Side-chain changes in a minibinder against a bacterial Rrf2 family transcriptional regulator

The site on this bacterial Rrf2 family transcriptional regulator posed a problem of mixed chemistry. Nonpolar groups exposed on its helices lay beside positively charged side chains and a stretch of strand and loop with accessible backbone. A binder had to cover the hydrophobic surface without burying polar groups that had no partner.

Target sequence: MVLSGGIVLYSLTTKYAVIALVELASREGPVPVKEIAQARDIPPYFLAKLIPPLVRAGILTSTRGKNGGVEFARDPSDVSLADLVRVIEGDDYFRECVFELDRCDGDPSCPLHDVWDPLRDQITQFLEETKIKYVADKLAAAKEEC

Starting binder, 72 residues: SLSIKEKLELLKILAERAIKTRTKKDAEEFVDMFLELLYSFDLEEDKEEFDEAVEIFDNVDDNVNMEEVFNQ

Computed backbone of the complex, before any changes:
């Protein structure tokens, strides 16, 4: 989760992956990659980085031909934000110390463990429980109120 | 109208150019071709070509700071 002016919980690539998949969830059938980029002002480079690992992970698939593009390989109601973070950031992402503090001798324990671990667990739970379809629906509802 | 193999050969040429020049223009052409290839594949029939395209992309990404180039 990227916070304004502060803590960065995942890469810009992961941020764009969330935005791209939320846009894709609002559509029917395969969507050309450039159309996703244009709809959400996603730099093409980030789409090039994020799509292959998501295809290899079985979250997305690509379809060739005139009406081709990318689409979900799994129902977006079953794809969590945590799924995206693990694919793009790696499996160790949730185990890292937020301040990158190590004890002597390469001890993996974060010296702030007692304070940080409960917060990390709540953040992890949020990411695992929040599905792409849910985010897309919340954004659609929010746009109707404007 | 290019075949998948022809597009892959063009991708290789654009990759070499992007690594050599490190310009925004050449990086954009490379990325645009790579993205065009992504929806040219049938993953059941074209897995090897998909994997090769990804390897080419990863090589460029490893040798060119693409984020810096695009922010020029």
């Amino acid at each position: 989760m990227v916070l304004s002016g502060g803590i960065v919980l995942y890469s810009l690539t992961t941020k764009y992956a969330v935005i791209a998949l939320v846009e894709l969830a609002s559509r029917e059938g395969p969507v050309p990659v450039k159309e996703i980029a244009q709809a959400r002002d996603i730099p093409p480079y980030f789409l090039a980085k994020l799509i292959p690992p998501l295809v290899r992970a079985g979250i997305l698939t690509s379809t060739r031909g005139k009406n081709g593009g990318v689409e979900f390989a799994r129902d977006p109601s079953d794809v969590s934000l945590a799924d995206l973070v693990r694919v793009i950031e790696g499996d160790d992402y949730f185990r890292e110390c937020v301040f990158e503090l190590d004890r002597c001798d390469g001890d993996p324990s974060c010296p702030l463990h007692d304070v940080w671990d409960p917060l990390r667990d709540q953040i992890t739970q949020f990411l695992e429980e929040t599905k792409i379809k849910y985010v897309a629906d919340k954004l659609a509802a929010a746009k109707e109120e404007c | 109208s290019l075949s998948i193999k022809e597009k892959l050969e063009l991708l290789k040429i654009l990759a070499e150019r992007a690594i050599k020049t490190r310009t925004k223009k050449d990086a954009e052409e490379f990325v645009d071709m790579f993205l065009e290839l992504l929806y040219s594949f049938d993953l059941e029939e074209d897995k090897e070509e998909f994997d090769e395209a990804v390897e080419i992309f990863d090589n460029v990404d490893d040798n060119v700071n693409m984020e810096e180039v695009f922010n020029q």

All structures and outcomes described here were computed by structure prediction, and binding was never measured. Each variant was made from the best design so far, called the reference, and compared with it.

In the starting model, the binder's helix 2 lay across target residues including Val33, Pro44 and Ala48, and the following loop passed target Arg64. Helix 3 followed the target surface from Tyr45 to Arg56, and helix 4 reached target Tyr45 and Phe46.

The first variant combined F34S and F41G, and predicted affinity fell sharply. Binder Phe34 had rested on target Ala48 and Pro52, whereas Phe41, in the binder's loop, had only grazed target Ser62, Thr63 and Arg64. The variant could not be placed reliably on the target. Lost hydrophobic cover at position 34 and a more flexible loop were both plausible causes.

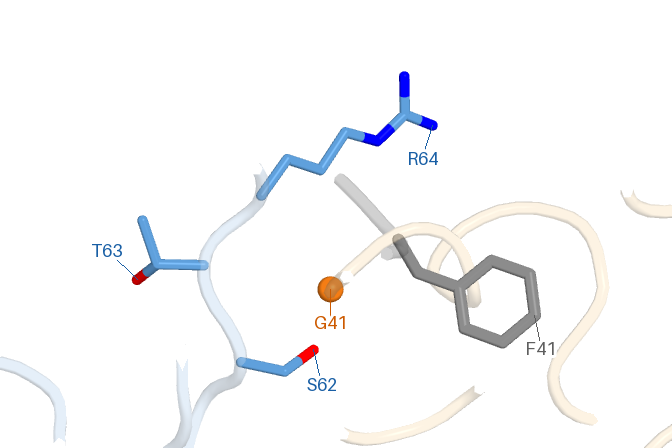
F41G is shown near target Ser62, Thr63 and Arg64, with the old side chain in gray, the new residue in orange and target residues in blue. The close-ups each come from a single predicted structure, whose polar contacts are dashed; the text counts only contacts that most of the models share.

With V31I and L43I, computed binding went up. In helix 2, Ile31 kept valine's contact with target Tyr45 but not with Pro44, and in the loop Ile43 met target Val55 as leucine had. Binder Leu35 gained target Lys34, while binder Asp61 settled against target Lys49 and lost its hydrogen bond to Tyr45. These mixed shifts did not clearly explain the gain, and both mutations were carried forward in the new reference.

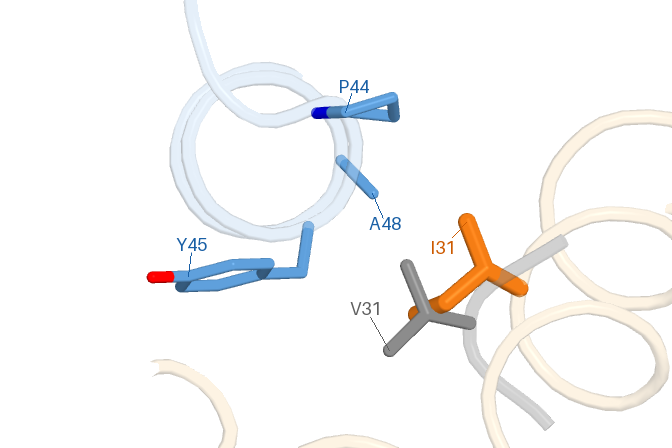
V31I is shown with target Pro44, Tyr45 and Ala48.

D61M, in helix 3, left predicted affinity about the same. The aspartate had formed a salt bridge with target Lys49, whereas methionine leaned on target Tyr45. The new nonpolar contact may have roughly offset the lost charge pair, and the mutation was not kept.

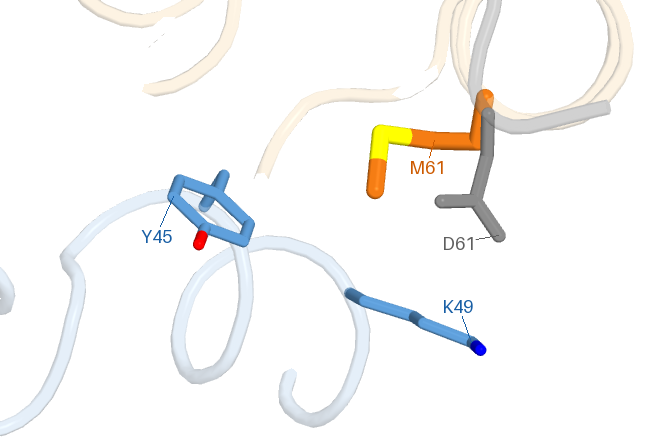
D61M is shown with target Tyr45 and Lys49.

Computed binding held steady with Y39W, in helix 2. Binder Tyr39 had contacted target Val33 and Gly69 and hydrogen-bonded to the Val33 backbone. Tryptophan also reached target Pro32 and Lys34 but lacked that bond. Covering more surface brought no net benefit, so the reference was unchanged.

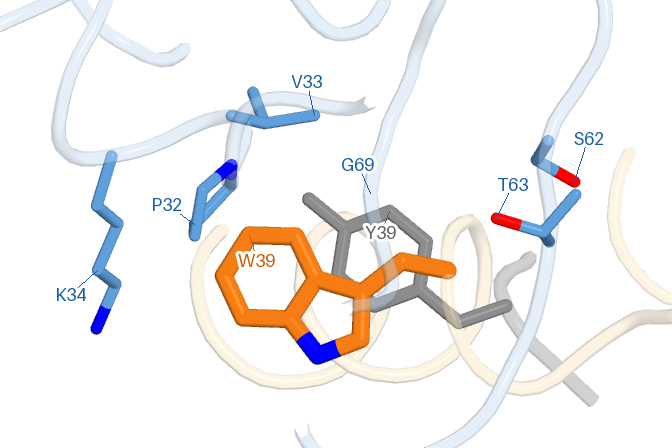
Y39W is shown among target Pro32, Val33, Lys34 and Gly69.

When F34L was paired with F50Y, computed binding went down steeply. Binder Leu34 scarcely reached target Ala48 and no longer covered Pro52. In helix 3, Tyr50 lay against target Pro52 and Val55, where phenylalanine had met Pro52 and Arg56. Leucine may have been too small to replace the ring, or the added hydroxyl may have suited the nonpolar patch poorly. Neither mutation was kept.

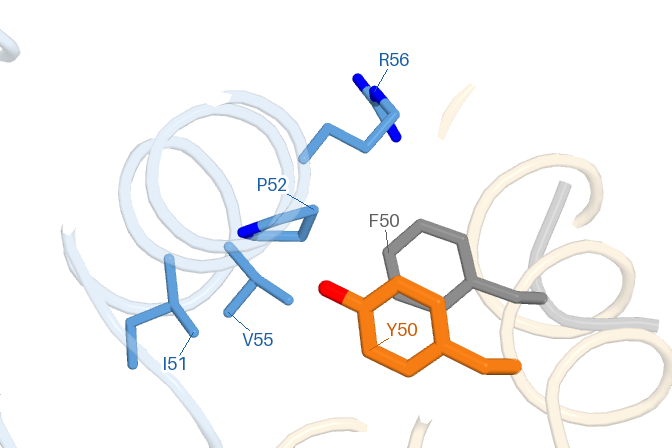
F50Y is shown with target Ile51, Pro52, Val55 and Arg56.

The combination of I31R and F50Q produced a large fall in predicted affinity. Binder Ile31 had touched target Tyr45, and binder Phe50 had covered target Pro52 and Arg56. No dependable bound arrangement emerged for the variant. Both mutations put strongly polar groups at hydrophobic contacts, where shedding water would probably be costly.

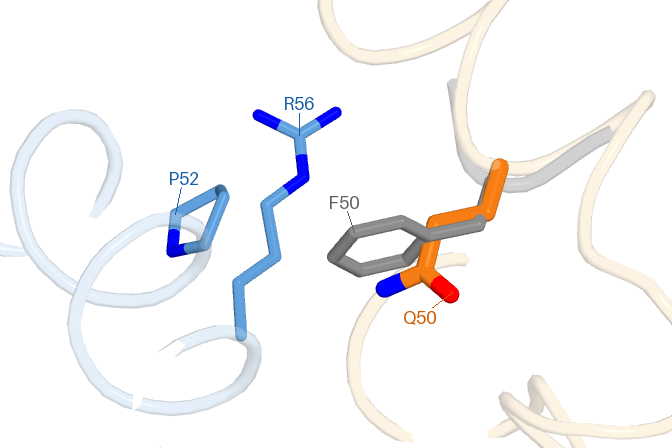
F50Q is shown near target Pro52 and Arg56, with the variant superimposed on the earlier design's pose.

Predicted affinity rose with L35F and D61W. Binder Phe35 retained leucine's contacts with target Val33, Lys34 and Ala48 and added Pro44. Binder Trp61 gave up the aspartate's salt bridge and spread over target Tyr45, Phe46 and Lys49, while binder Asp58 took over the pairing with Lys49. The design thus appeared to gain aromatic packing without leaving that charge unpartnered, although neither mutation could be credited alone. This variant became the reference.

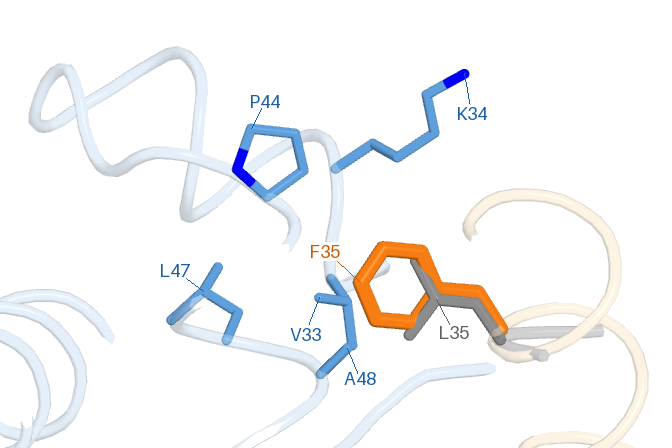
L35F is shown with target Val33, Lys34, Pro44, Leu47 and Ala48.

F41Y together with F50E sent computed binding far down. Binder position 41 remained marginal to the interface with either ring. Binder Phe50 had covered target Pro52, Val55 and Arg56, but glutamate left that patch and only brushed Arg64. The backbone hydrogen bond from binder Leu38 moved from target Ser62 to Arg64, suggesting that the binder had shifted, perhaps because a carboxylate could not replace a hydrophobic anchor.

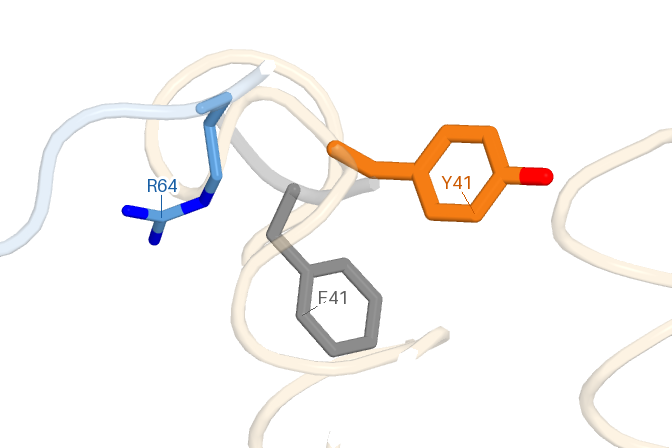
F41Y is shown beside target Arg64, with the old binder superimposed on the new pose.

With Y39N alone, predicted affinity rose. Binder Asn39 preserved the hydrogen bond to the backbone of target Val33, contacted Pro32 and Gly69, and added a backbone-to-backbone hydrogen bond with Gly69. Nearby, binder Leu38 gained target Val33 and Ile51, and binder Phe41 formed a backbone hydrogen bond to target Ser62. Removing the bulky ring probably let this segment sit more comfortably against the target. The mutation was adopted into the reference.

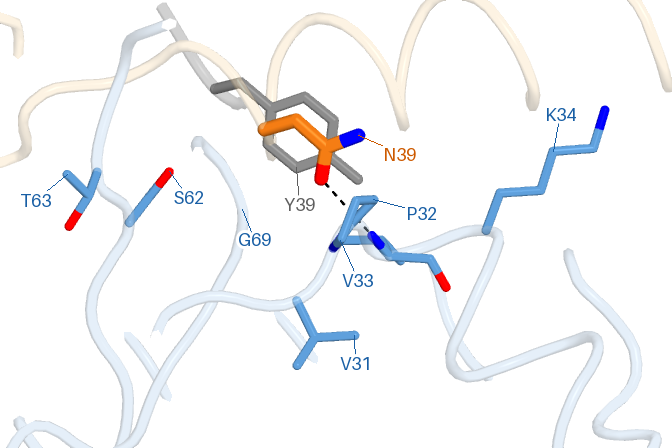
Y39N is shown among target Pro32, Val33, Ser62 and Gly69.

F35L and W61D, which restored the starting residues at those positions, made no appreciable difference to computed binding. Binder Leu35 reached the same target residues as phenylalanine, while binder Asp61 lost the tryptophan's packing on target Tyr45 and hardly met Lys49. Binder Ile43 gained a backbone-to-backbone hydrogen bond with target Ser62, which may have compensated. The aromatic pair seemed to matter less once the binder had Asn39, but it stayed in the reference.

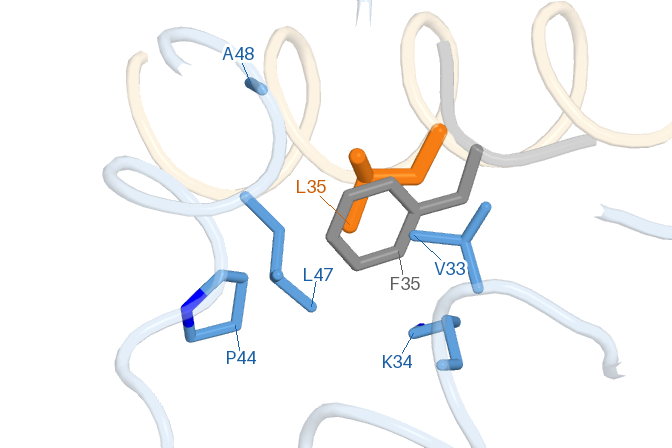
F35L is shown with target Val33, Lys34, Pro44, Leu47 and Ala48.

In the variant carrying D32P and D42A, predicted affinity fell a long way. Binder Asp32 had formed a salt bridge with target Lys34, and proline made no persistent contact. In the loop, Ala42 lay against target Arg64, which the aspartate had only skimmed. Proline lacks the amide hydrogen used in helical bonding and may have distorted helix 2, though removing negative charge near a basic surface could also have contributed.

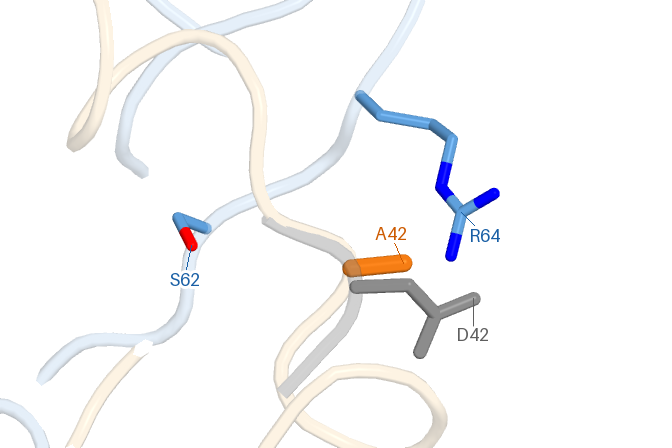
D42A is shown with target Ser62 and Arg64.

F57Y and W61Y left computed binding essentially level. Both helix 3 tyrosines kept their predecessors' contacts, position 57 with target Ala48 and Lys49 and position 61 with target Tyr45 and Lys49. Binder Tyr57 also hydrogen-bonded to the backbone of target Tyr45, without evident benefit. This region apparently accepted different aromatic rings, and the reference stood.

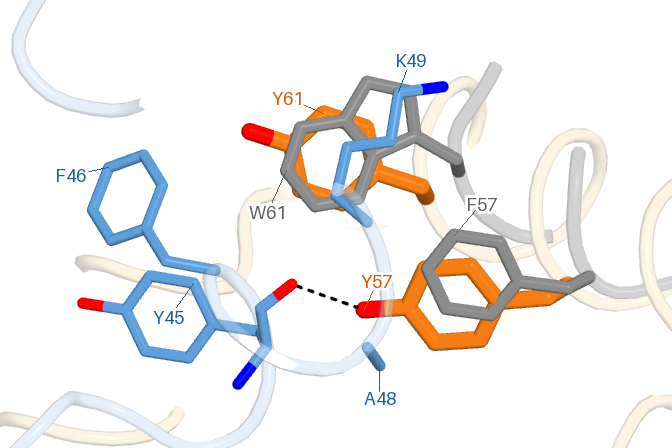
F57Y and W61Y are shown with target Tyr45, Phe46, Ala48 and Lys49.

After F50D and F70N were introduced, computed binding went down heavily. Binder Phe50 had covered target Pro52, Val55 and Arg56, and Phe70 in helix 4 had covered target Pro44 and Tyr45. The variant's position on the target was too uncertain to assign contacts. Short polar side chains presumably could not replace the lost ring packing, even with target Arg56 available as a partner for aspartate.

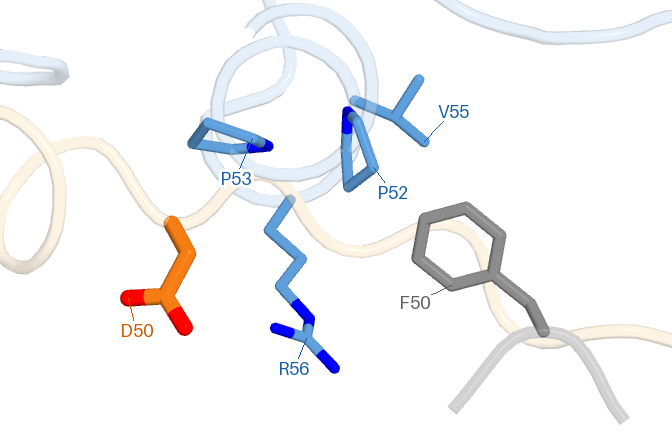
F50D is shown near target Pro52, Pro53, Val55 and Arg56, with the variant overlaid on the earlier design's pose.

The single mutation D46Y, in helix 3, caused predicted affinity to fall. The aspartate's salt bridge with target Arg64 gave way to a glancing tyrosine contact, and binder Phe50 lost touch with target Arg56. This suggested that complementary charge was worth more here than aromatic bulk, and binder Asp46 was retained.

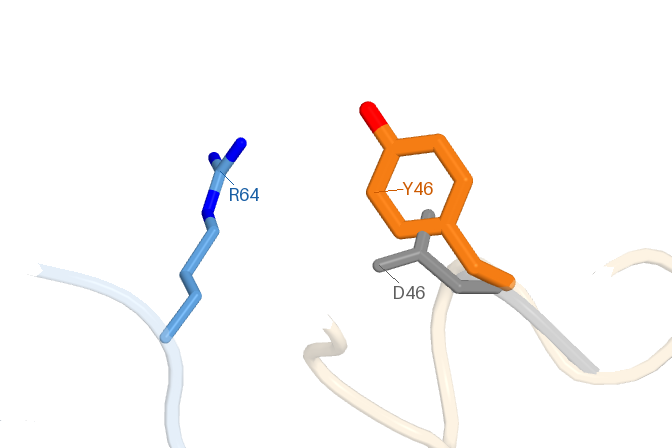
D46Y is shown beside target Arg64.

S40E, in helix 2, had little effect on predicted affinity and was not adopted. Serine had been at the margin of target Ser62 and Arg64, and glutamate was similarly peripheral to Thr63 and Arg64. Placing an acid near the arginine was not enough to create a salt bridge.

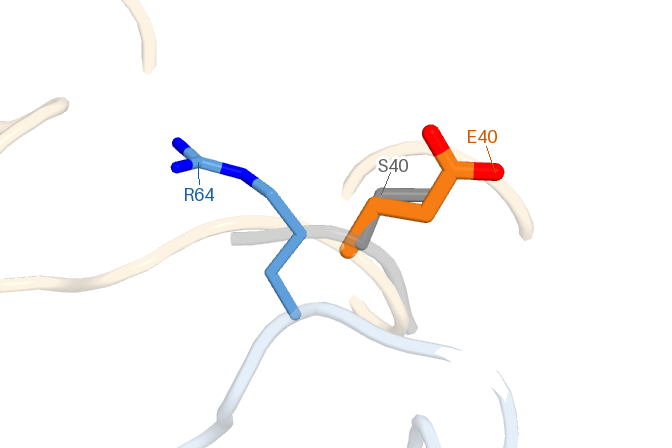
S40E is shown beside target Arg64.

With N39D, computed binding stayed about where it was. Aspartate, nearly identical to asparagine in shape, reproduced its packing on target Pro32 and Gly69 and its hydrogen bonds to the Val33 and Gly69 backbones. The position appeared to tolerate a negative charge without profiting from it, so the reference kept asparagine.

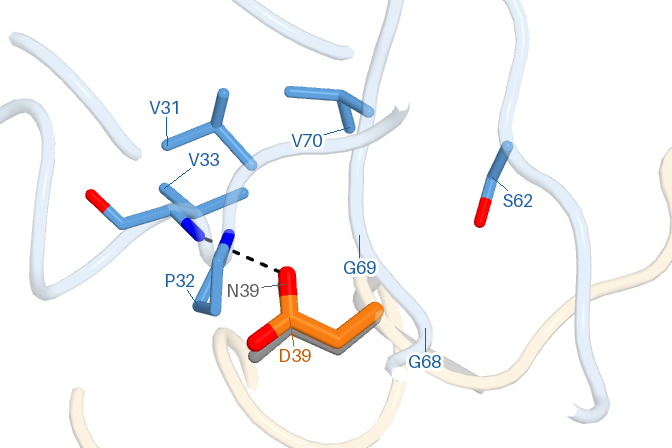
N39D is shown among target Pro32, Val33, Ser62 and Gly69.

N39T also left predicted affinity roughly unchanged and was not kept. Threonine retained only the packing on target Gly69, losing the hydrogen bonds seen with asparagine, and the bond between binder Phe41 and target Ser62 disappeared. The contacts did not explain why these losses cost so little. Since asparagine, aspartate and threonine performed alike, and tryptophan only matched tyrosine, small size probably mattered more than any particular hydrogen bond.

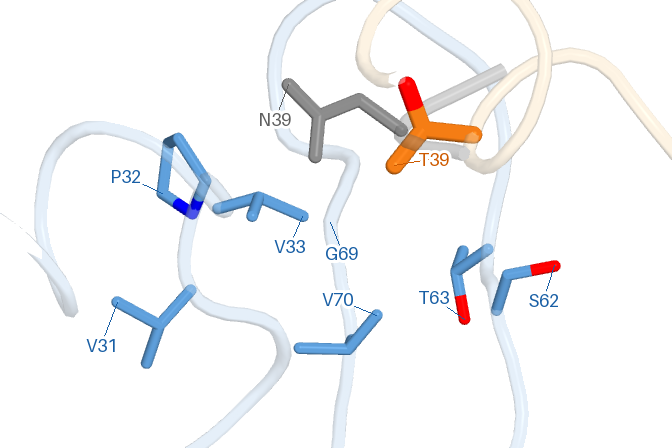
N39T is shown among target Pro32, Val33, Ser62 and Gly69.

The best design overall was the reference established by Y39N, carrying V31I, L35F, Y39N, L43I and D61W. Its predicted affinity was far above that of the starting binder, and its interface was modelled with confidence.

Final binder sequence: SLSIKEKLELLKILAERAIKTRTKKDAEEFIDMFFELLNSFDIEEDKEEFDEAVEIFDNVWDNVNMEEVFNQ

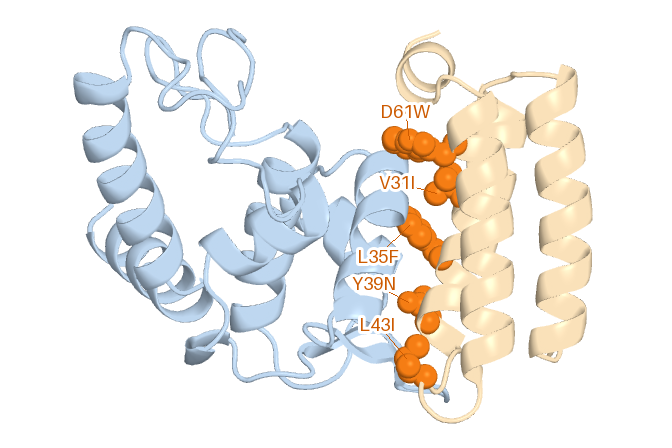
The whole final complex is shown with the target in pale blue, the binder in pale orange and the side chains that differ from the start as orange spheres.

Taken together, the predictions favored a broad hydrophobic face. Binder Ile31, Phe34, Phe35 and Leu38 covered target Val33 and the surface from Pro44 to Pro52, while binder Ile43, Phe50 and Val54 extended the cover to target Val55 and Arg56. Binder Phe57, Trp61 and Phe70 gathered around target Tyr45 and Lys49. Position 35 accepted leucine or phenylalanine, position 57 accepted tyrosine, and position 61 was permissive. Phenylalanine was the safest choice at binder positions 34 and 50, since every variant replacing either fared far worse, although each also carried a second mutation.

At the rim, the predictions favored a small polar residue at binder position 39, next to the backbone of target Val33 and Gly69, and acids placed to reach the target's basic side chains. The evidence was clearest for binder Asp46 with target Arg64, while binder Asp32, Asp51 and Asp58 paired with target Lys34, Arg56 and Lys49, respectively. The changes to avoid appeared to be polar or charged substitutions in the central hydrophobic face, a bulky ring at position 39, loss of the acid at position 46 and, less certainly, proline in helix 2 or glycine in the following loop.